Reshaping a nanobody against RaiA

The target was RaiA, a ribosome-associated translation inhibitor from Hyphomicrobiales; the sequence used may be one domain of the protein. The site lay on its helices, where charged side chains are interspersed with leucines.

Target sequence: MQTPLTVTFRNLEPSEAIEGHVRRRFADLGKLHSRIVDADVTIEAPQKRKVTGRAFKVHVRIGIPGPDINVTRESGLGNPAEDVNLAINDAFETAGRLLVERKREAAGH

Starting nanobody: QLQLVESGGGLVQAGGSMRLSCAASRNIRGYIMGWHRQAPGKQRELVAKIFSVLTEYADSVKGRFTISRDNTKNTVYLQMNSLKVEDTAVYYCAADFGILFRYYWGQGTQVTVSS

The two are predicted to dock like this:
Amino acid sequence: MQTPLTVTFRNLEPSEAIEGHVRRRFADLGKLHSRIVDADVTIEAPQKRKVTGRAFKVHVRIGIPGPDINVTRESGLGNPAEDVNLAINDAFETAGRLLVERKREAAGH
Amino acid sequence: QLQLVESGGGLVQAGGSMRLSCAASRNIRGYIMGWHRQAPGKQRELVAKIFSVLTEYADSVKGRFTISRDNTKNTVYLQMNSLKVEDTAVYYCAADFGILFRYYWGQGTQVTVSS
């Protein structure tokens, strides 16, 4: 049974390429922690009407025993295709480091 | 635009060691960083890649090469131990951001292993 993962797109069309990228990064987290029970990923494109705040925002929630891991990261370098994927990568990299820290704390070092 | 500059290549005797560096022009956080090599008469091949704490190596270099990165210096390293003549190649640093499989590439650094 695969670990449940929900990917939500806000202010952009759902994309199989982006979702596939998210799922590959989520599979990487499974290599770091065996007790992930579910996850949610929200990807938000910047609103076209705003003059400032032109960043893709990615939120990752990872369900594990104990409090959830929650990470939000942004990228707004000015290339939408690069920005969305960099934000995804950064969010998952951060989540991975937090998962490793949580595992070490639970094990007593 | 991300620029990558390799250094540390040169001539080394078989069995020796060498460390390659790849300096990036800006923050490399979020990129999948890697080393590729191209030997004379061969196609470019992946040697090692790193994302977060996860690493992957070509079978031919496992146990001999180690990829690492220093986030404070925006630099990626390739430590090459127990070098063989077959490791002779131009080594390229690469950065992948995960869409279109589009890479930023360095200019390469020559590694020559003599017997």

All structures and binding outcomes here came from computation, with no experimental measurement behind them. Residues are numbered sequentially along each chain, without an antibody numbering scheme.

In the starting model, the binder's CDR1 loop met target E82, L86, N89 and D90, while CDR2 lay across target R25, D28, K31, L32, N89 and E93. CDR3 also reached target E82 and L86, and framework residue R69 formed a salt bridge with target E93. Every replacement below was made in the binder, and each variant was built on the running best and compared with it.

1. S52->T + Y104->W changed a CDR2 serine that rested against target E93 and a CDR3 tyrosine that hydrogen-bonded to target E82. The variant came out behind the starting design in the prediction and was dropped. It could not be placed on the target with confidence. Losing the tyrosine hydroxyl or adding a branch at position 52 might have hurt, but the two effects could not be separated.

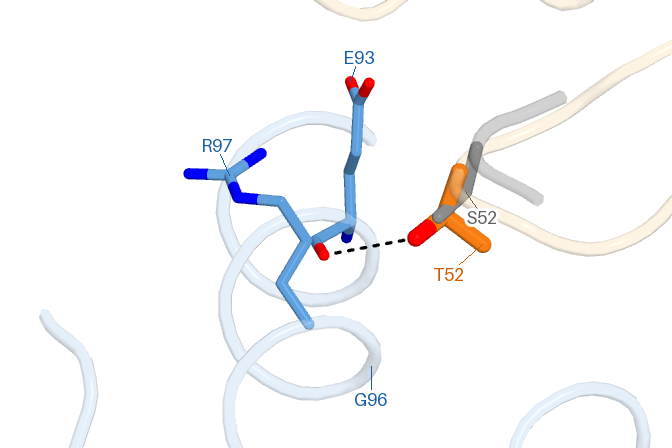
S52->T is shown with the old side chain in gray, the new one in orange, and target E93, G96 and R97 in blue. Only one of the repeated predictions is pictured each time, with dashes for its possible hydrogen bonds; the discussion ignores those that don't recur across predictions.

2. F51->W enlarged a CDR2 ring that lay against target R25, N89 and E93. The score was about level, so the starting design remained the running best. The tryptophan kept target R25 and E93, left N89 and reached D28, L29 and F92. There seemed to be room for a larger ring, although its wider reach brought no clear benefit here.

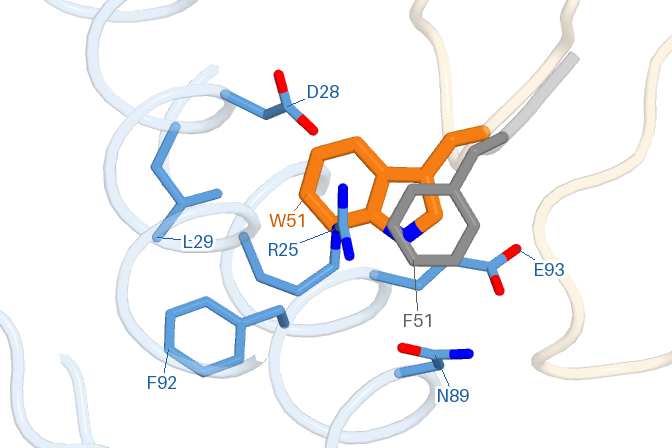
F51->W among target R25, D28, L29, N89, F92 and E93.

3. In L54->M + G98->Y, the CDR2 leucine had leaned on target D28, K31 and L32, and the CDR3 glycine had grazed target H21 and R24. This pair was inferior by the score and was discarded. No reliable pose emerged, leaving no contacts to explain the result.

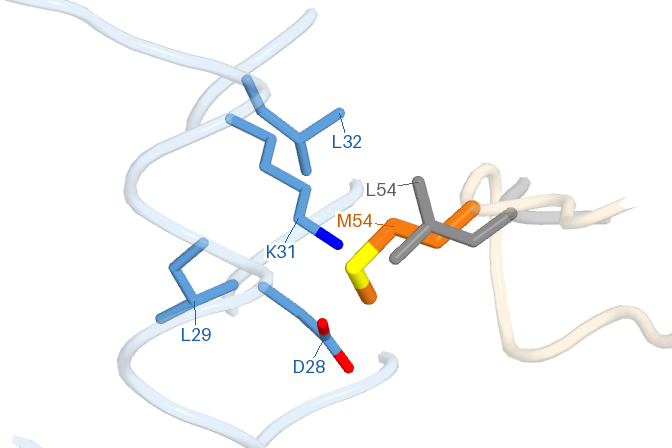
L54->M beside target D28, L29, K31 and L32.

4. Y31->V replaced a CDR1 tyrosine that hydrogen-bonded to target E82 and lay against target L86. The prediction put it behind the running best, and its placement was uncertain. Valine has neither the hydroxyl nor the reach of tyrosine, so it probably could not serve both the acid and the leucine.

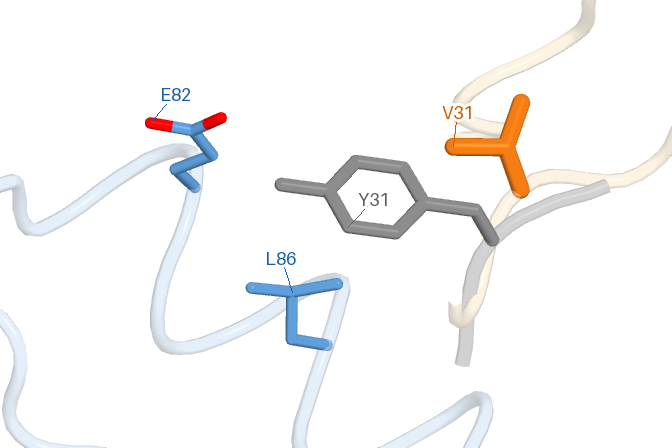
Y31->V with target E82 and L86.

5. Y103->D put an acid in place of a CDR3 tyrosine that had no lasting contact with the target. The variant finished about even and was not kept. The aspartate found no steady partner either, which may be why so large a chemical change mattered so little.

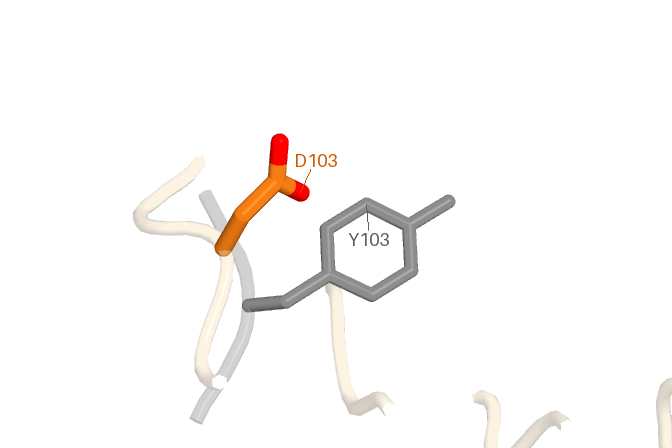
Y103->D, with no target residue near enough to draw.

6. I99->G removed a CDR3 side chain that only brushed target A81 and N85. It came out ahead in the prediction and became the running best. The glycine made just a glancing contact with target R24, too little to explain the gain. Perhaps shedding a bulky, poorly used side chain let the loop adopt a more suitable backbone shape.

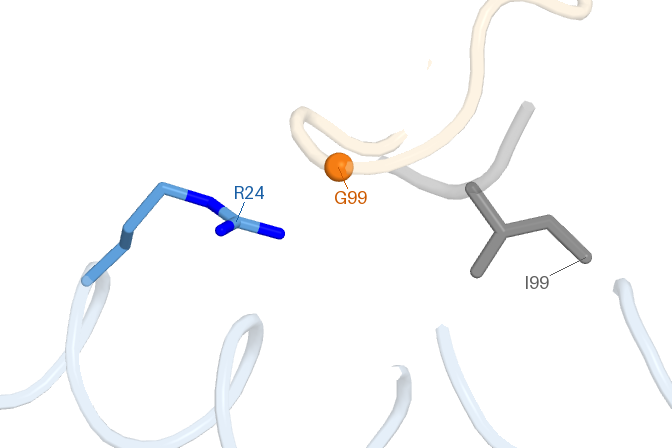
I99->G near target R24, with the earlier binder laid onto the variant's pose.

7. D96->E + G98->Y lengthened a CDR3 aspartate with no steady target partner and added a ring to a glycine whose backbone now hydrogen-bonded to target R24. By the score this variant was far inferior, and it was abandoned. The model gave no trustworthy pose. The tyrosine may have crowded or stiffened the loop, though the longer acid could also have contributed.

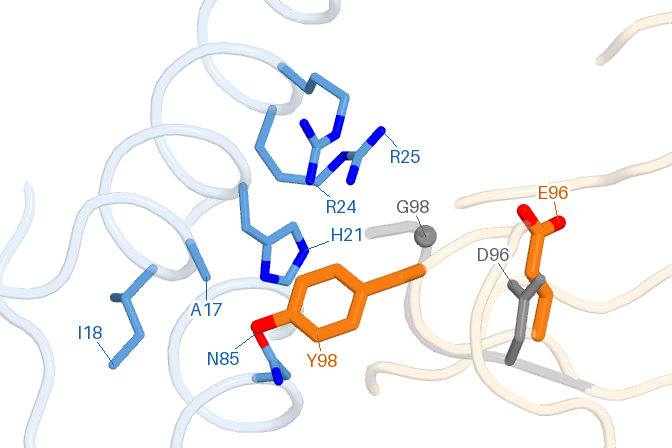
D96->E + G98->Y laid onto the earlier design's pose, near target A17, I18, H21, R24, R25 and N85.

8. L54->W + E56->I altered CDR2, where the leucine touched target D28 and L32 and the glutamate had no consistent contact. The prediction was roughly a tie, and neither replacement was kept. The tryptophan lay against target D28, L29, L32 and G96 and hydrogen-bonded to the E93 backbone, while the isoleucine met target D28, K31 and L32. The pose shifted: binder I32 reached target R25, and binder K49 paired with target D28 but approached the like-charged R25. Binder R26 and R29 lost their salt bridges to target E82 and D90, so gains and losses plausibly cancelled.

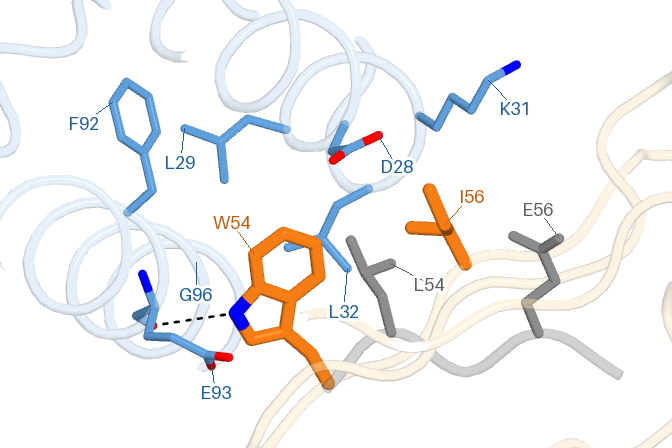
L54->W + E56->I with target D28, L29, K31, L32, F92, E93 and G96.

9. G98->E gave an acidic side chain to the glycine whose backbone bonded to target R24. The score hardly moved, and the running best stood. The glutamate settled against target H21 instead, and the salt bridge from binder R69 to target E93 disappeared. This looked like an exchange of contacts with no net benefit.

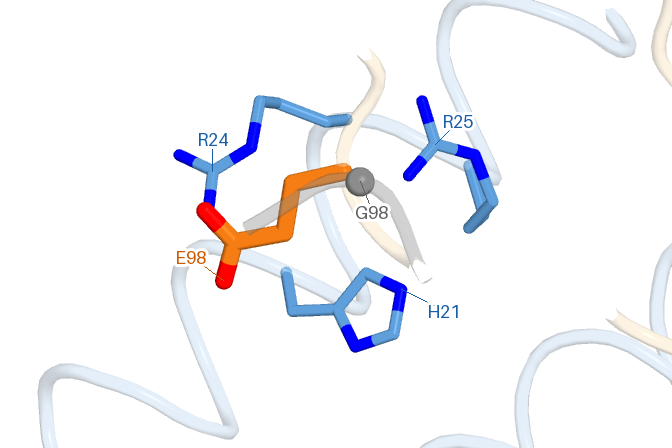
G98->E beside target H21, R24 and R25.

10. F51->W + L100->S changed the ring lying on target R25, N89 and E93, along with a CDR3 leucine that skimmed target N85. The pair was superior by the score, and both replacements joined I99->G in the running best. The tryptophan kept the old partners and added target D28 and F92. The serine had no steady contact, and binder F97 lost a backbone hydrogen bond to target H21. Since tryptophan alone had been neutral in the starting design, the gain may have depended on the serine or on the already altered CDR3.

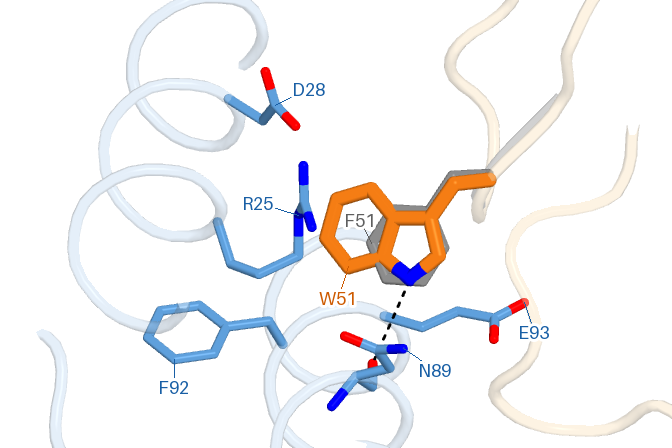
F51->W surrounded by target R25, D28, N89, F92 and E93.

11. L54->I + Y104->W replaced the leucine on target D28 and L32 and the tyrosine that both touched and hydrogen-bonded to target E82. The variant fell behind in the prediction and was set aside. Isoleucine kept the leucine's partners, whereas tryptophan touched target E82 without the hydrogen bond. Binder V53 also left target L32, although binder F97 gained a backbone bond to target R25. Either loss could have contributed.

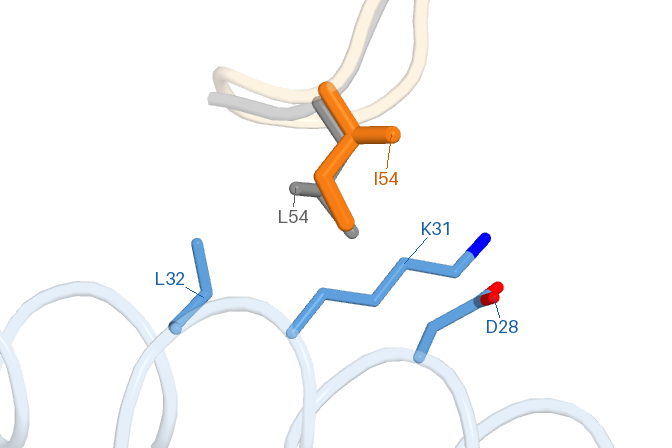
L54->I next to target D28, K31 and L32.

12. Y31->I + S52->A exchanged the tyrosine that engaged target E82 and L86 and the serine beside target E93. It came out far behind in the prediction and went no further. Alanine still touched target E93, but isoleucine only grazed L86 and N89. Binder R29 lost target D90 and binder W51 lost target R25. Binder I32 gained target R25, and binder K49 paired with target D28 while nearing the like-charged K31. Loss of the tyrosine was the likelier cause, given variant 4.

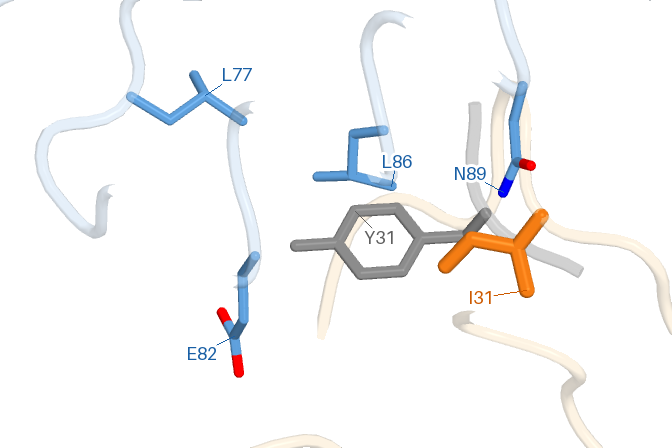
Y31->I with target L77, E82, L86 and N89.

13. L54->W, alone this time, enlarged the leucine resting on target D28 and L32. The result was about even by the score, so leucine stayed. Tryptophan retained both partners, added target L29 and hydrogen-bonded to the backbone of target D28. Apparently leucine already supplied most of what this patch rewarded.

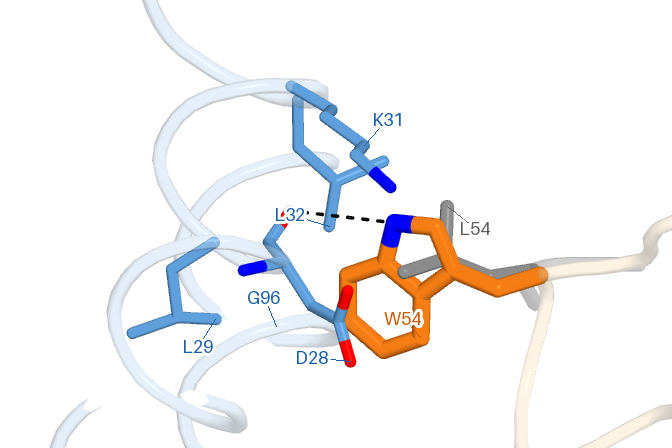
L54->W among target D28, L29, K31, L32 and G96.

14. W51->M put a flexible chain in place of the ring spanning target R25, D28, N89, F92 and E93. Methionine was inferior by the score and was not adopted. It held on to target R25 only. A broad, rigid aromatic face probably suited this spot because it could cover side chains from both helices at once.

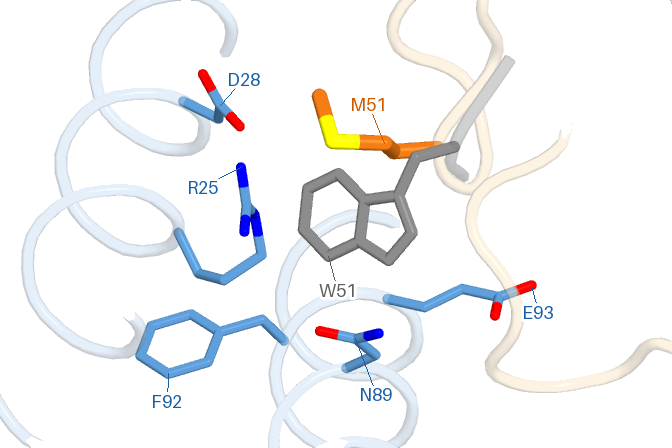
W51->M with target R25, D28, N89, F92 and E93.

15. G98->W replaced a glycine that, in this running best, lightly touched target H21. The variant came out behind in the prediction, and glycine was retained. The tryptophan did lie against target H21, so the contacts alone did not explain the decline. A large ring may have restricted the shapes available to CDR3.

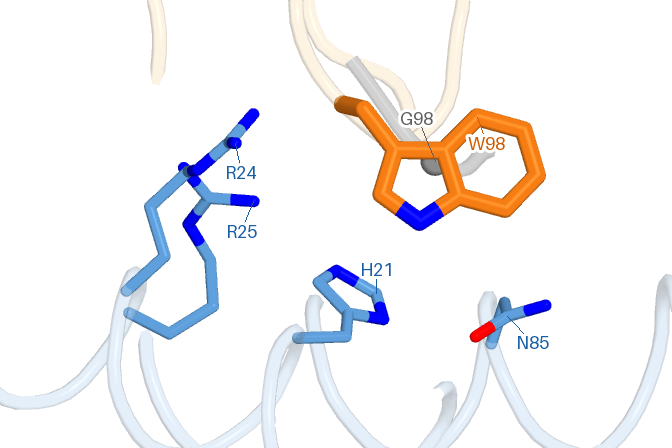
G98->W near target H21, R24, R25 and N85.

16. Y31->F + D96->E removed the hydroxyl from the tyrosine on target E82 and L86 and lengthened an aspartate that still lacked a steady target partner. The pair proved inferior by the score and was dropped. Phenylalanine kept target L86 but lost the bond to E82, and glutamate brushed target N89. Binder R29 and Y104 lost packing against target D90 and E82, respectively, while binder S52 gained a bond to the target E93 backbone. The hydroxyl probably mattered, although its effect was not isolated.

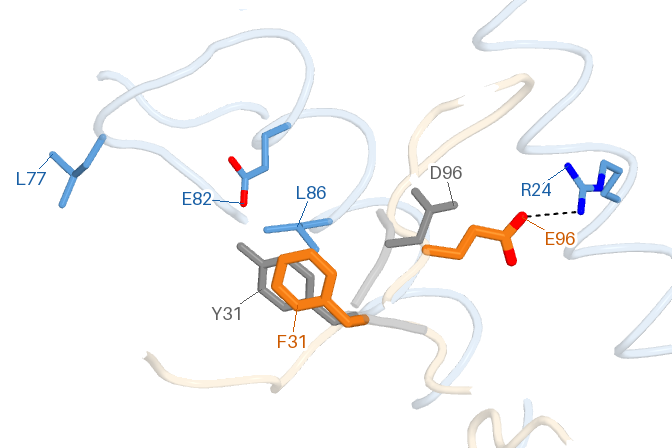
Y31->F + D96->E with target R24, L77, E82 and L86.

17. W51->L + G98->Q changed the tryptophan covering target R25, D28, N89, F92 and E93 and the glycine grazing target H21. In the prediction it trailed the running best, which was retained. Leucine reached only target R25 and N89, glutamine met target N85, and binder N71 gained a hydrogen bond to target E93. Reduced coverage at position 51 was a plausible cause, as with methionine, but the glutamine may have shared responsibility.

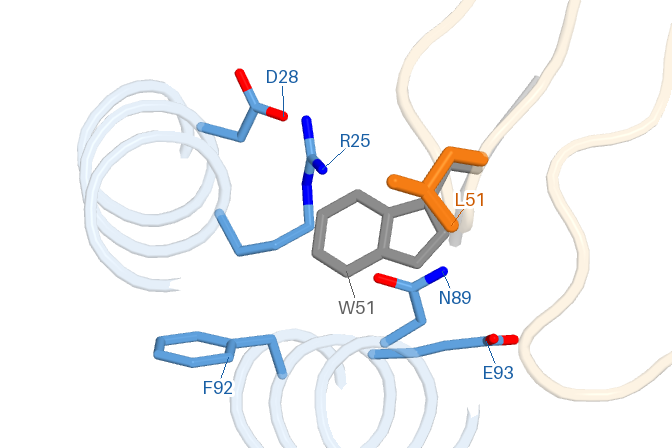
W51->L beside target R25, D28, N89, F92 and E93.

18. S52->K + E56->I replaced the serine against target E93 and the CDR2 glutamate that had no stable contact. This variant came out ahead in the prediction and became the running best. The lysine hydrogen-bonded to target E93 through its backbone, and the isoleucine covered target D28, K31 and L32. The pose shifted, bringing binder I32 onto target R25 and N89 and binder L46 onto target K31, while binder R26 and R29 gave up their salt bridges. Trading an acid for a hydrophobic group near target D28 and L32 may have helped, but E56->I had also appeared in the neutral variant 8, so neither replacement could take sole credit.

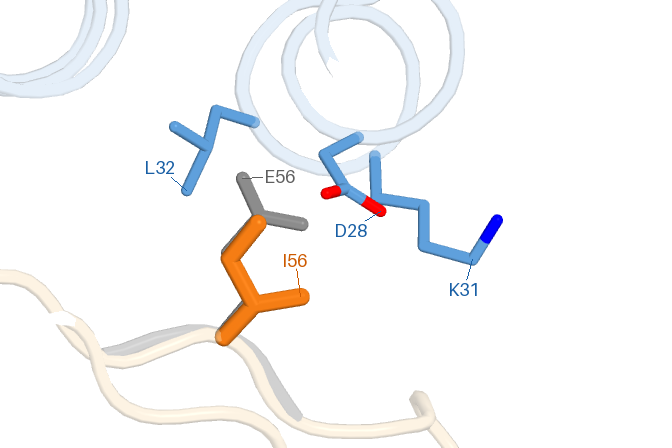
E56->I against target D28, K31 and L32, with the earlier binder laid onto the variant's pose.

Variant 18 was the best design overall, carrying F51->W + S52->K + E56->I + I99->G + L100->S. It was far superior to the start by the score, and its interface was predicted with confidence.

Final nanobody: QLQLVESGGGLVQAGGSMRLSCAASRNIRGYIMGWHRQAPGKQRELVAKIWKVLTIYADSVKGRFTISRDNTKNTVYLQMNSLKVEDTAVYYCAADFGGSFRYYWGQGTQVTVSS

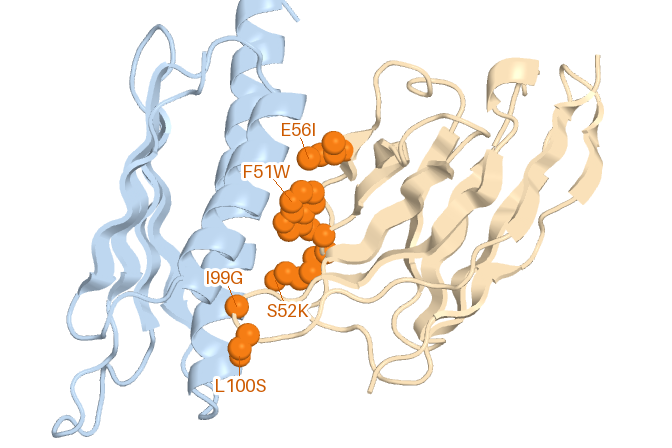
The whole final complex, with the target in pale blue, the binder in pale orange and the side chains that differ from the start as orange spheres.

In CDR2, the predictions favored a broad aromatic residue at position 51, where tryptophan finally lay on target R25, D28 and E93. They also favored a design with hydrophobic side chains at 54 and 56 around target L32, with no clear reward for enlarging L54. Binder K49 paired with target D28, and the backbone of binder residues 52 to 54 hydrogen-bonded to target E93.

In CDR3, the predictions favored small residues at the loop's center. Binder G98 and G99 offered backbone hydrogen bonds to target N85, flanked by binder F97 on target E82, N85 and L86 and binder F101 on target A81 and E82. Binder D96 formed salt bridges with target R24 and R25. In CDR1, the G30 backbone bonded to target N89, and the hydrophobic I32 touched target R25 and N89.

The changes to avoid, by these predictions, were methionine or leucine at binder position 51, a bulky ring at 98, and replacement of Y31, although that tyrosine was not among the final pose's main contacts. D96->E and Y104->W appeared only in losing pairs, so the case against them was less certain. Extra contacts alone were often not enough: the favored binder combined aromatic and hydrophobic cover on the helices with backbone hydrogen bonds to their polar side chains.